# Fitting an antibody to an OmpR/PhoB-type domain

This site poses a problem of mixed chemistry: hydrophobic side chains on the target's helices lie among arginines, acidic residues and loop backbone. A binder must cover the greasy surface while offering partners to the polar groups it buries. The target is an OmpR/PhoB-type domain-containing protein from Paraburkholderia acidicola, and the binder is an antibody Fv.

Target sequence: MRLVHDEAGSGSQHEQHVVSTRRAFGEIEFDPTNRSVLRNGVAVRLTRRQFNLAFLLFLHLGGPVSRTMIRDVVWPETFNTQSRTVDTHVCLVRAKLDLYPDSGFRLMSLYGYGYRLERVDEDHA

Starting design: VH: EVQLVESGGGLVQPGGSLRLSCAASGFDIEEHIIHWVRQAPGKGLEWVGLIDPEETRIIYDPKFQDRATISADNSKNTAYLQMNSLRAEDTAVYYCARGLTNTIVYWGQGTLVTVSS VL: DIQMTQSPSSLSASVGDRVTITCRASRDIRYRLNWYQQKPGKAPKVLIYYLFFSLEGVPSRFSGSGSGTDYTLTISSLQPEDFATYYCLQGKSKPPTFGQGTKVEIK

In silico complex, binder last:
């Protein structure tokens, strides 16, 4: 039996021996142990590469992720992964997880550097 | 496909010097961080230093900074660790390894350095 | 420097047991924790990097968890090939630092 361990709060005052690795970012929840992701409770089918890329971007939510870090985390065994391969996978992740402003996220290209995933709030603006 | 092979270990007298080599294959050493890590017999892992070609930086653990020199020769696809003023406590297996931004991923097999009279 | 305190220093377990190994950092390392396995006479090999990721071929029974200063490696059902020494490494600040190691032995 495994329990969900929410790391969003401060401190670990209620820590249990069984620790869940699940991470939630609003409507999107990752399970890195099983390499699965839910959007609004519904499973989204990702390849291992797509999962790792998506999770890496969400772990850095609001901050930049360089192409080099993407290559090293997602393709650690593959030398000289082409920029086109990275861009194609980013496009697939964006589409499969619906990472568009209308759905609360913006996945931005940072020309010459990499990508940044941002939470987009629909407040009043 | 990614391989790192250390060489240059052996028996050295106290006060001596040694230069270890780390020959890389399956990747270009000038594009990756190379770490040096050592392990005394029966002991844990101890980080020695790194060379970061992207930031043009070499960083040492302070305990080695006055005795160690890390370098690379891109034409030979080889990194080096020079250790001077060796002591008996420097007896260890020395590893080189290819790193990521925040980790070490691929390790060489290690080369044994024995410092003894 | 960030100090890493790994516990326990050794443990005995049977095949099929659930094993947990912890590392505590002297400061917040924000998921920059790595786990390595080393068998006698062999080089270390990475099990988990950046707390959550593993190379292809690493069994799913190995998982990392934690946050802030407290991190755990879990082996959900120990196998005969898992008897080894395990090390954590923080990669948040330079110099990166290893924990002291945990030897997992057969009971």
């Amino acid at each position: 039996m495994r329990l969900v361990h929410d790391e969003a709060g401060s401190g670990s005052q209620h820590e249990q021996h069984v620790v869940s690795t699940r991470r939630a970012f609003g409507e999107i929840e990752f399970d890195p142990t099983n390499r699965s992701v839910l959007r609004n409770g519904v499973a989204v089918r990702l390849t291992r590469r797509q999962f790792n890329l998506a999770f890496l971007l969400f772990l850095h939510l609001g901050g930049p992720v360089s192409r080099t870090m993407i290559r090293d985390v997602v393709w650690p065994e593959t030398f000289n992964t082409q920029s086109r391969t990275v861009d194609t996978h980013v496009c697939l992740v964006r589409a499969k997880l619906d990472l568009y402003p209308d759905s609360g996220f913006r996945l931005m290209s940072l020309y010459g550097y990499g990508y940044r995933l941002e939470r987009v709030d629909e407040d009043h603006a | 496909e990614v391989q790192l092979v250390e060489s240059g270990g052996g028996l050295v007298q106290p006060g001596g010097s040694l230069r270890l080599s780390c020959a890389a294959s399956g990747f270009d050493i000038e594009e990756h961080i190379i770490h040096w890590v050592r392990q005394a017999p029966g002991k844990g892992l101890e980080w020695v230093g790194l060379i970061d070609p992207e930031e043009t930086r070499i960083i040492y653990d302070p305990k080695f900074q006055d005795r160690a020199t890390i370098s690379a020769d891109n034409s030979k696809n080889t990194a080096y660790l020079q250790m001077n003023s060796l002591r008996a406590e420097d007896t260890a297996v020395y590893y080189c390894a290819r790193g990521l931004t925040n980790t070490i991923v691929y390790w060489g097999q290690g080369t044994l350095v024995t410092v003894s009279s | 420097d960030i100090q890493m305190t790994q516990s326990p220093s050794s443990l005995s377990a049977s095949v099929g047991d659930r094993v947990t190994i912890t590392c505590r950092a002297s400061r917040d390392i924000r998921y920059r924790l790595n786990w390595y396995q080393q068998k006698p006479g062999k080089a270390p090999k990475v099990l988990i990097y950046y707390l959550f990721f593993s190379l292809e071929g690493v069994p799913s029974r190995f998982s990392g968890s934690g946050s802030g200063t407290d991190y755990t490696l879990t082996i959900s059902s120990l196998q005969p090939e898992d008897f080894a020494t395990y090390y954590c490494l923080q990669g948040k600040s330079k110099p990166p630092t290893f924990g002291q190691g945990t030897k997992v032995e057969i009971k």

All structures and changes in binding here are computed, not measured. Numbering runs sequentially along each chain. Binder residues carry VH or VL, and unprefixed residues belong to the target. The starting design is the first lead.

## Round 1: VL Tyr49Thr

Binding under VL Tyr49Thr is predicted to be severely impaired. This framework tyrosine packs against Val73 and hydrogen-bonds to its backbone. Threonine keeps a hydroxyl but probably cannot reach as far. The variant has no reliable modelled pose, so its contacts are unknown, and the tyrosine stays.

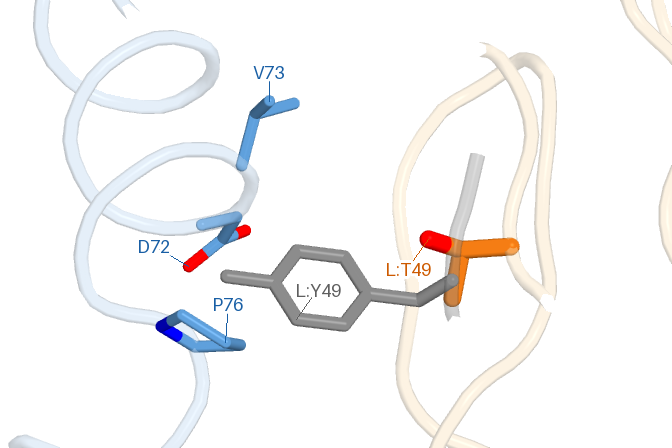
VL Tyr49Thr beside Asp72, Val73 and Pro76, with the old side chain gray, the new one orange and target residues blue. Dashes in these pictures mark polar contacts in a single prediction; a bond that most other predictions lack is treated as absent in the text.

## Round 2: VH His32Phe

Given VH His32Phe, the binder is expected to bind about as well as before. The CDR-H1 histidine has no persistent target contact, and phenylalanine only grazes Asp72, Thr78 and Phe79 in a shifted pose. Such glancing contact apparently adds little, and the lead is unchanged.

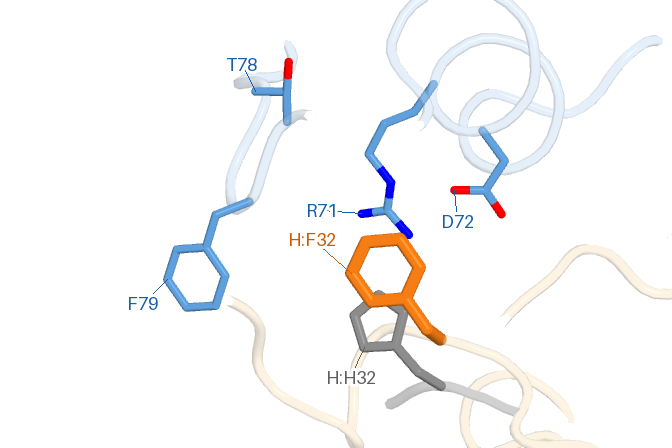
VH His32Phe with Arg71, Asp72, Thr78 and Phe79.

## Round 3: VH Glu31Asp/VL Phe52Tyr

The VH Glu31Asp/VL Phe52Tyr mutant should, by prediction, bind more avidly than the current lead. In CDR-L2, VL Tyr52 retains the phenylalanine's packing on Pro32, Phe55 and Leu59, and replaces packing against Arg23 with a hydrogen bond. In CDR-H1, VH Asp31 gives up a faint contact with Asn80. The new hydroxyl is a plausible cause, but neither substitution is tested alone. Both are carried forward.

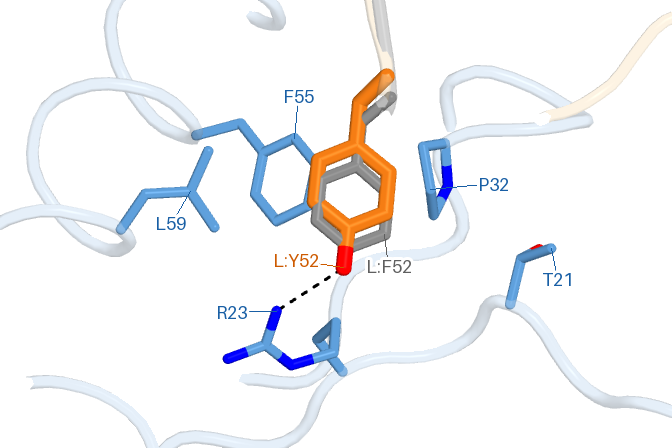
VL Phe52Tyr with Thr21, Arg23, Pro32, Phe55 and Leu59.

## Round 4: VL Lys94Thr

In the model, VL Lys94Thr leaves the binder holding less tightly. Neither residue at this CDR-L3 position keeps contact with the target, so local contacts do not explain the result. Elsewhere, VL Tyr50 loses its hydrogen bond to His60, suggesting an indirect effect. The lysine stays.

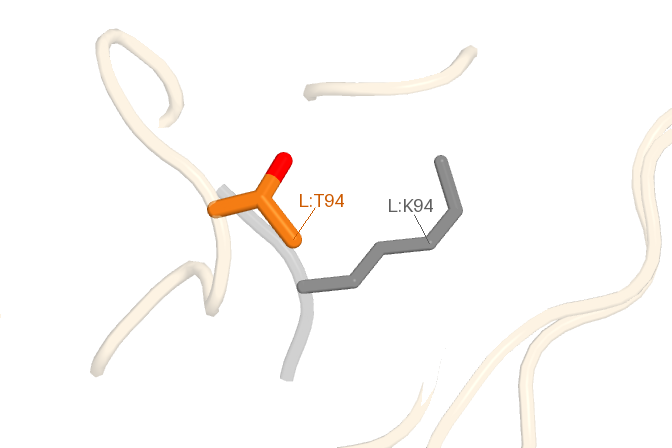
VL Lys94Thr, with no target residue close enough to draw.

## Round 5: VL Tyr52Ile/VL Leu55Phe

Built from the current lead, VL Tyr52Ile/VL Leu55Phe is predicted to be much the weaker binder. Isoleucine still packs on Pro32, Phe55 and Leu59 but cannot hydrogen-bond to Arg23. Nearby in CDR-L2, VL Leu55 packs on Pro76 and bonds to Arg48 through its backbone, whereas phenylalanine merely brushes Arg48. VL Tyr50 gains contact with Val73, but VL Glu56 approaches the like-charged Glu77. Either substitution could be responsible, and neither is kept.

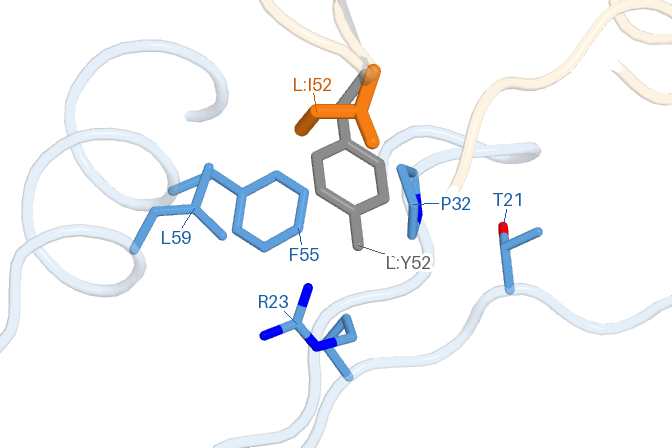
VL Tyr52Ile with Thr21, Arg23, Pro32, Phe55 and Leu59.

## Round 6: VH Glu54His/VH Arg98Trp

Predicted binding under VH Glu54His/VH Arg98Trp is impaired. The CDR-H2 substitution removes a marginal contact with Thr68. In CDR-H3, tryptophan trades the arginine's hydrogen bond to the Pro76 backbone for packing on Pro76 and Phe79. The pose shifts, bringing VH Val2 and VH His32 onto Phe79 and VL Tyr50 onto Val73. Extra packing evidently does not guarantee a gain, though the two effects cannot be separated. The lead stands.

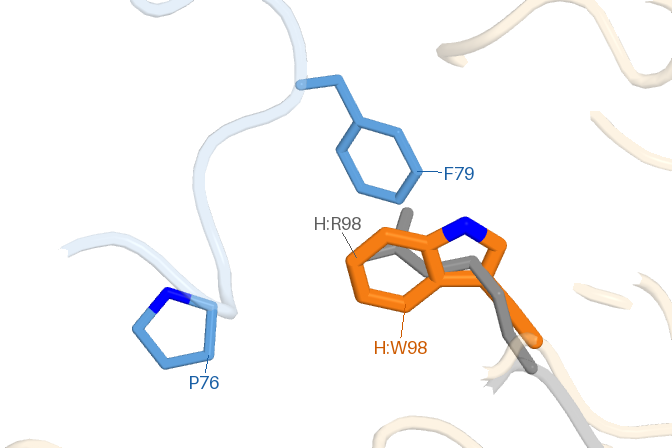
VH Arg98Trp with Pro76 and Phe79.

## Round 7: VL Tyr31Leu

Given VL Tyr31Leu, the binder is expected to bind far better. In the current lead, this CDR-L1 tyrosine packs on Leu59 and hydrogen-bonds to its backbone, while leucine only skims Arg23 and Leu59. Across the interface, VH His32 gains packing on Phe79 and VH Thr101 on Asp72. Perhaps the smaller side chain lets the heavy chain settle closer. This variant becomes the lead.

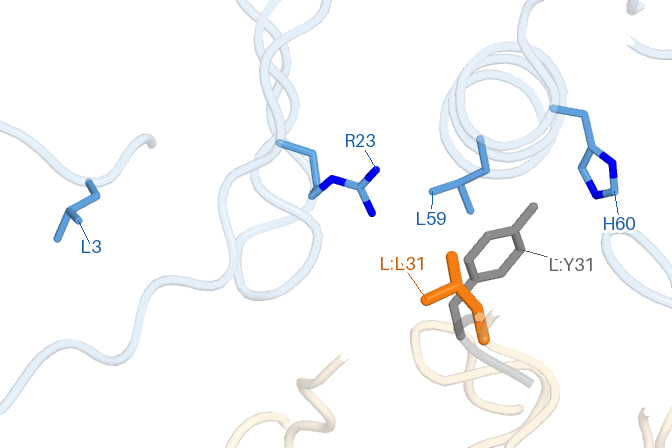
VL Tyr31Leu with Leu3, Arg23, Leu59 and His60.

## Round 8: VH His32Gly

The VH His32Gly mutant should bind more avidly than the current lead, according to the model. Glycine gives up the histidine's packing on Phe79, and VH Arg98 loses its bond to the Pro76 backbone. These losses do not explain the gain. Since phenylalanine earlier performed like histidine, removing a ring may relieve crowding or free the loop. Glycine is carried forward.

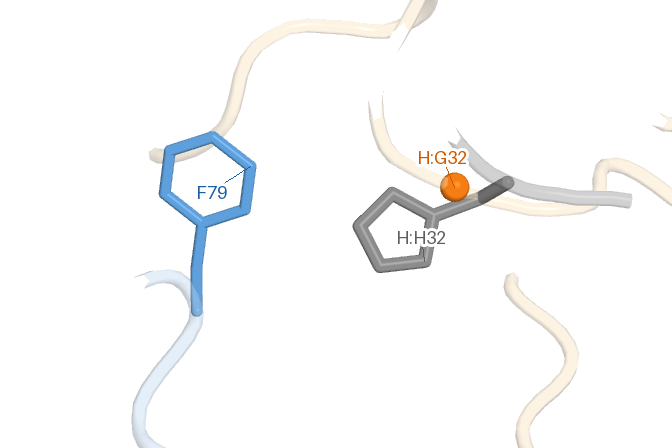
VH His32Gly with Phe79.

## Round 9: VH Phe27Tyr

VH Phe27Tyr leaves predicted binding about as tight as before. Both rings pack on Phe79 from CDR-H1, and the added hydroxyl finds no target partner. The ring presumably does the work here, and phenylalanine stays.

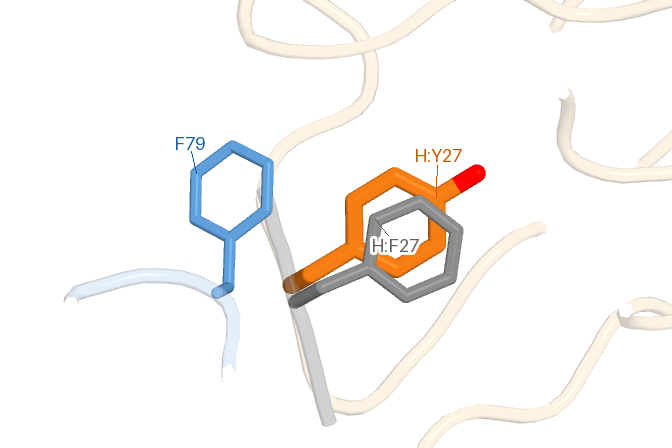
VH Phe27Tyr with Phe79.

## Round 10: VL Phe53Val

Made from the current lead, VL Phe53Val is by far the weaker predicted binder. This CDR-L2 phenylalanine nestles among Asn52, Phe55, Leu56, Leu59 and Val73, while valine scarcely reaches Asn52 and Val73. The pose shifts, separating VL Tyr49 from Val73 and moving the VL Tyr52 hydrogen bond from Arg23 to the Asn52 backbone. New packing by VL Leu31 and VL Tyr50 does not compensate. Valine seems too small for this hydrophobic patch and is dropped.

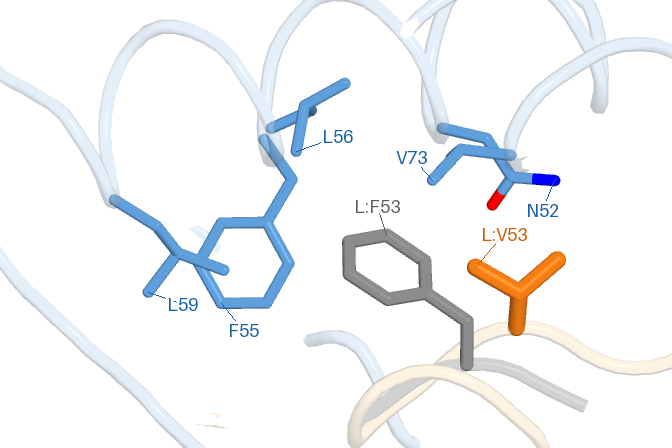
VL Phe53Val with Asn52, Phe55, Leu56, Leu59 and Val73.

## Round 11: VL Tyr50Lys

Computed binding under VL Tyr50Lys is greatly impaired. The CDR-L2 tyrosine lies against Leu56, His60 and Met69 and hydrogen-bonds to His60, whereas lysine packs only on Met69 and Val73. In the shifted pose, VL Ser54 bonds to Arg48 and VL Ser63 meets Thr33, but VH Thr101 loses its packing on Asp72. A flexible, charged chain probably suits this largely nonpolar surface poorly. Tyrosine remains.

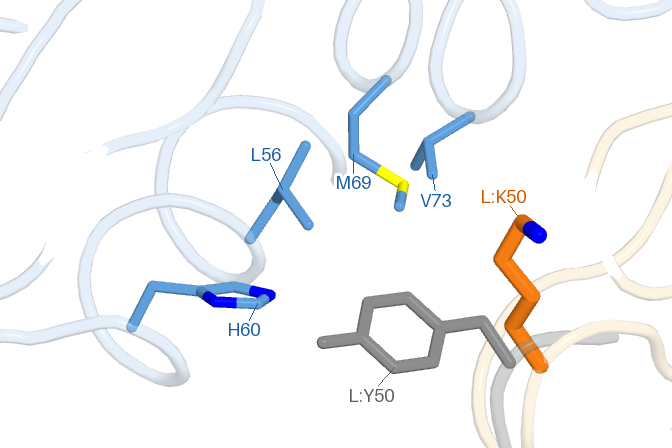
VL Tyr50Lys with Leu56, His60, Met69 and Val73.

## Round 12: VL Tyr52Leu

With VL Tyr52Leu, the binder is expected to bind far worse. Leucine still packs on Phe55 and Leu59 but loses Pro32 and the Arg23 hydrogen bond, and VL Tyr50 stops packing on His60. Hydrophobicity alone appears insufficient, so the lead is unchanged.

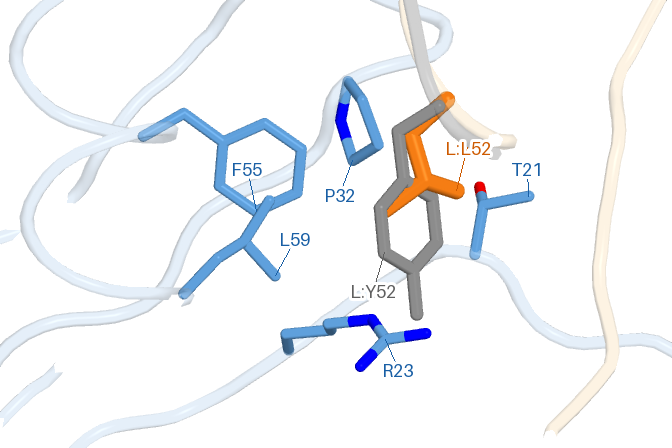
VL Tyr52Leu with Thr21, Arg23, Pro32, Phe55 and Leu59.

## Round 13: VL Tyr52Glu

The VL Tyr52Glu mutant should, by prediction, bind much less avidly than the current lead. Glutamate forms a salt bridge with Arg23 and touches Phe55 but abandons Pro32 and Leu59. The pose shifts: VL Tyr50 gains Val73, while VH Thr101 leaves Met69 and VL Leu55 loses its bond to Arg48. Pairing charges apparently cannot replace the ring's packing. Tyrosine, which offers both packing and a polar partner, stays.

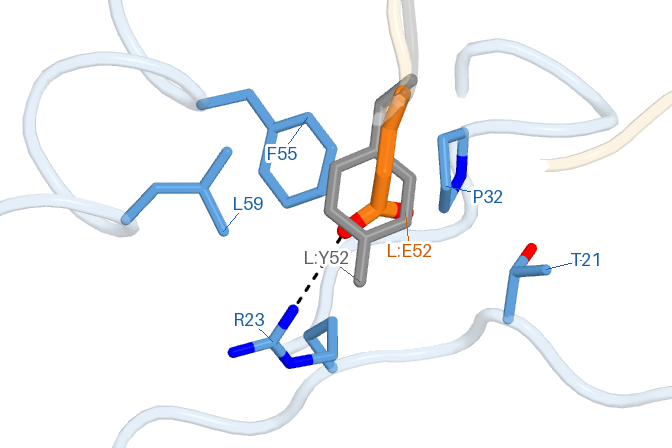
VL Tyr52Glu with Thr21, Arg23, Pro32, Phe55 and Leu59.

## Round 14: VL Leu31Ser

In the model, VL Leu31Ser leaves the binder holding far less tightly. Leucine's light touch on Leu59 disappears, as does the packing of VL Tyr50 on His60. So little direct contact hardly explains so large a loss. Leucine may support the neighbouring loop, with tyrosine too bulky and serine too small or polar. Leucine is kept.

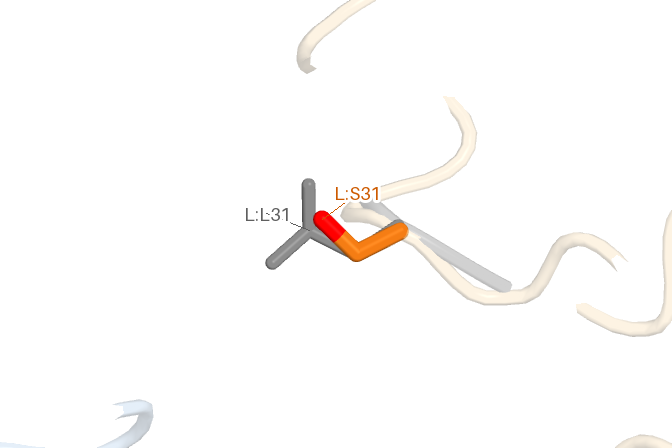
VL Leu31Ser, with the old binder laid onto the new pose and no target residue close enough to draw.

## The final design

The best design is the round 8 lead, carrying VH Glu31Asp/VH His32Gly/VL Tyr31Leu/VL Phe52Tyr. It is predicted to bind far better than the start, with a confidently modelled interface.

Final design: VH: EVQLVESGGGLVQPGGSLRLSCAASGFDIEDGIIHWVRQAPGKGLEWVGLIDPEETRIIYDPKFQDRATISADNSKNTAYLQMNSLRAEDTAVYYCARGLTNTIVYWGQGTLVTVSS VL: DIQMTQSPSSLSASVGDRVTITCRASRDIRLRLNWYQQKPGKAPKVLIYYLYFSLEGVPSRFSGSGSGTDYTLTISSLQPEDFATYYCLQGKSKPPTFGQGTKVEIK

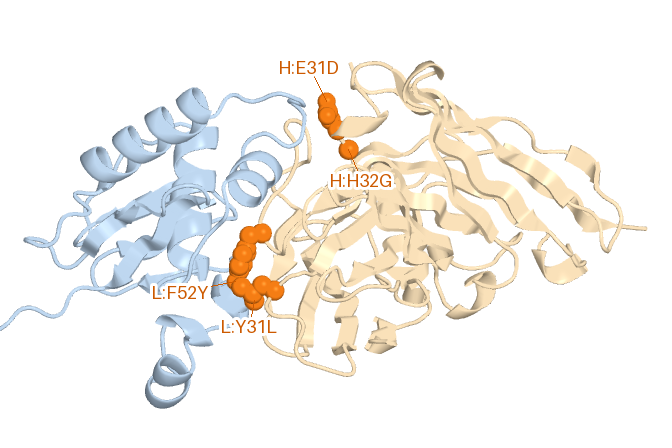
The final complex, with the target pale blue, the binder pale orange and side chains that differ from the start as orange spheres.

## What this target wants

The predictions favor an aromatic cluster in and beside CDR-L2. VL Phe53 covers the hydrophobic patch around Phe55, Leu56 and Leu59. VL Tyr49, VL Tyr50 and VL Tyr52 each combine ring packing with a hydrogen bond, to the Val73 backbone, His60 and Arg23 respectively. The backbones of VL Ser54 and VL Leu55 engage Arg48.

On the heavy chain, VH Leu100, VH Thr101 and VH Tyr106 cover Met69, Asp72, Pro76 and Glu77, although none was varied. VH Arg98 and VH Phe27 pack on Phe79, with tyrosine serving about equally at VH 27.

At the margins, the predictions favor a medium-sized hydrophobic residue at VL 31, glycine over a ring at VH 32, and lysine over threonine at VL 94. They argue against replacing the central rings with aliphatic, small polar or charged side chains, even when doing so creates a salt bridge.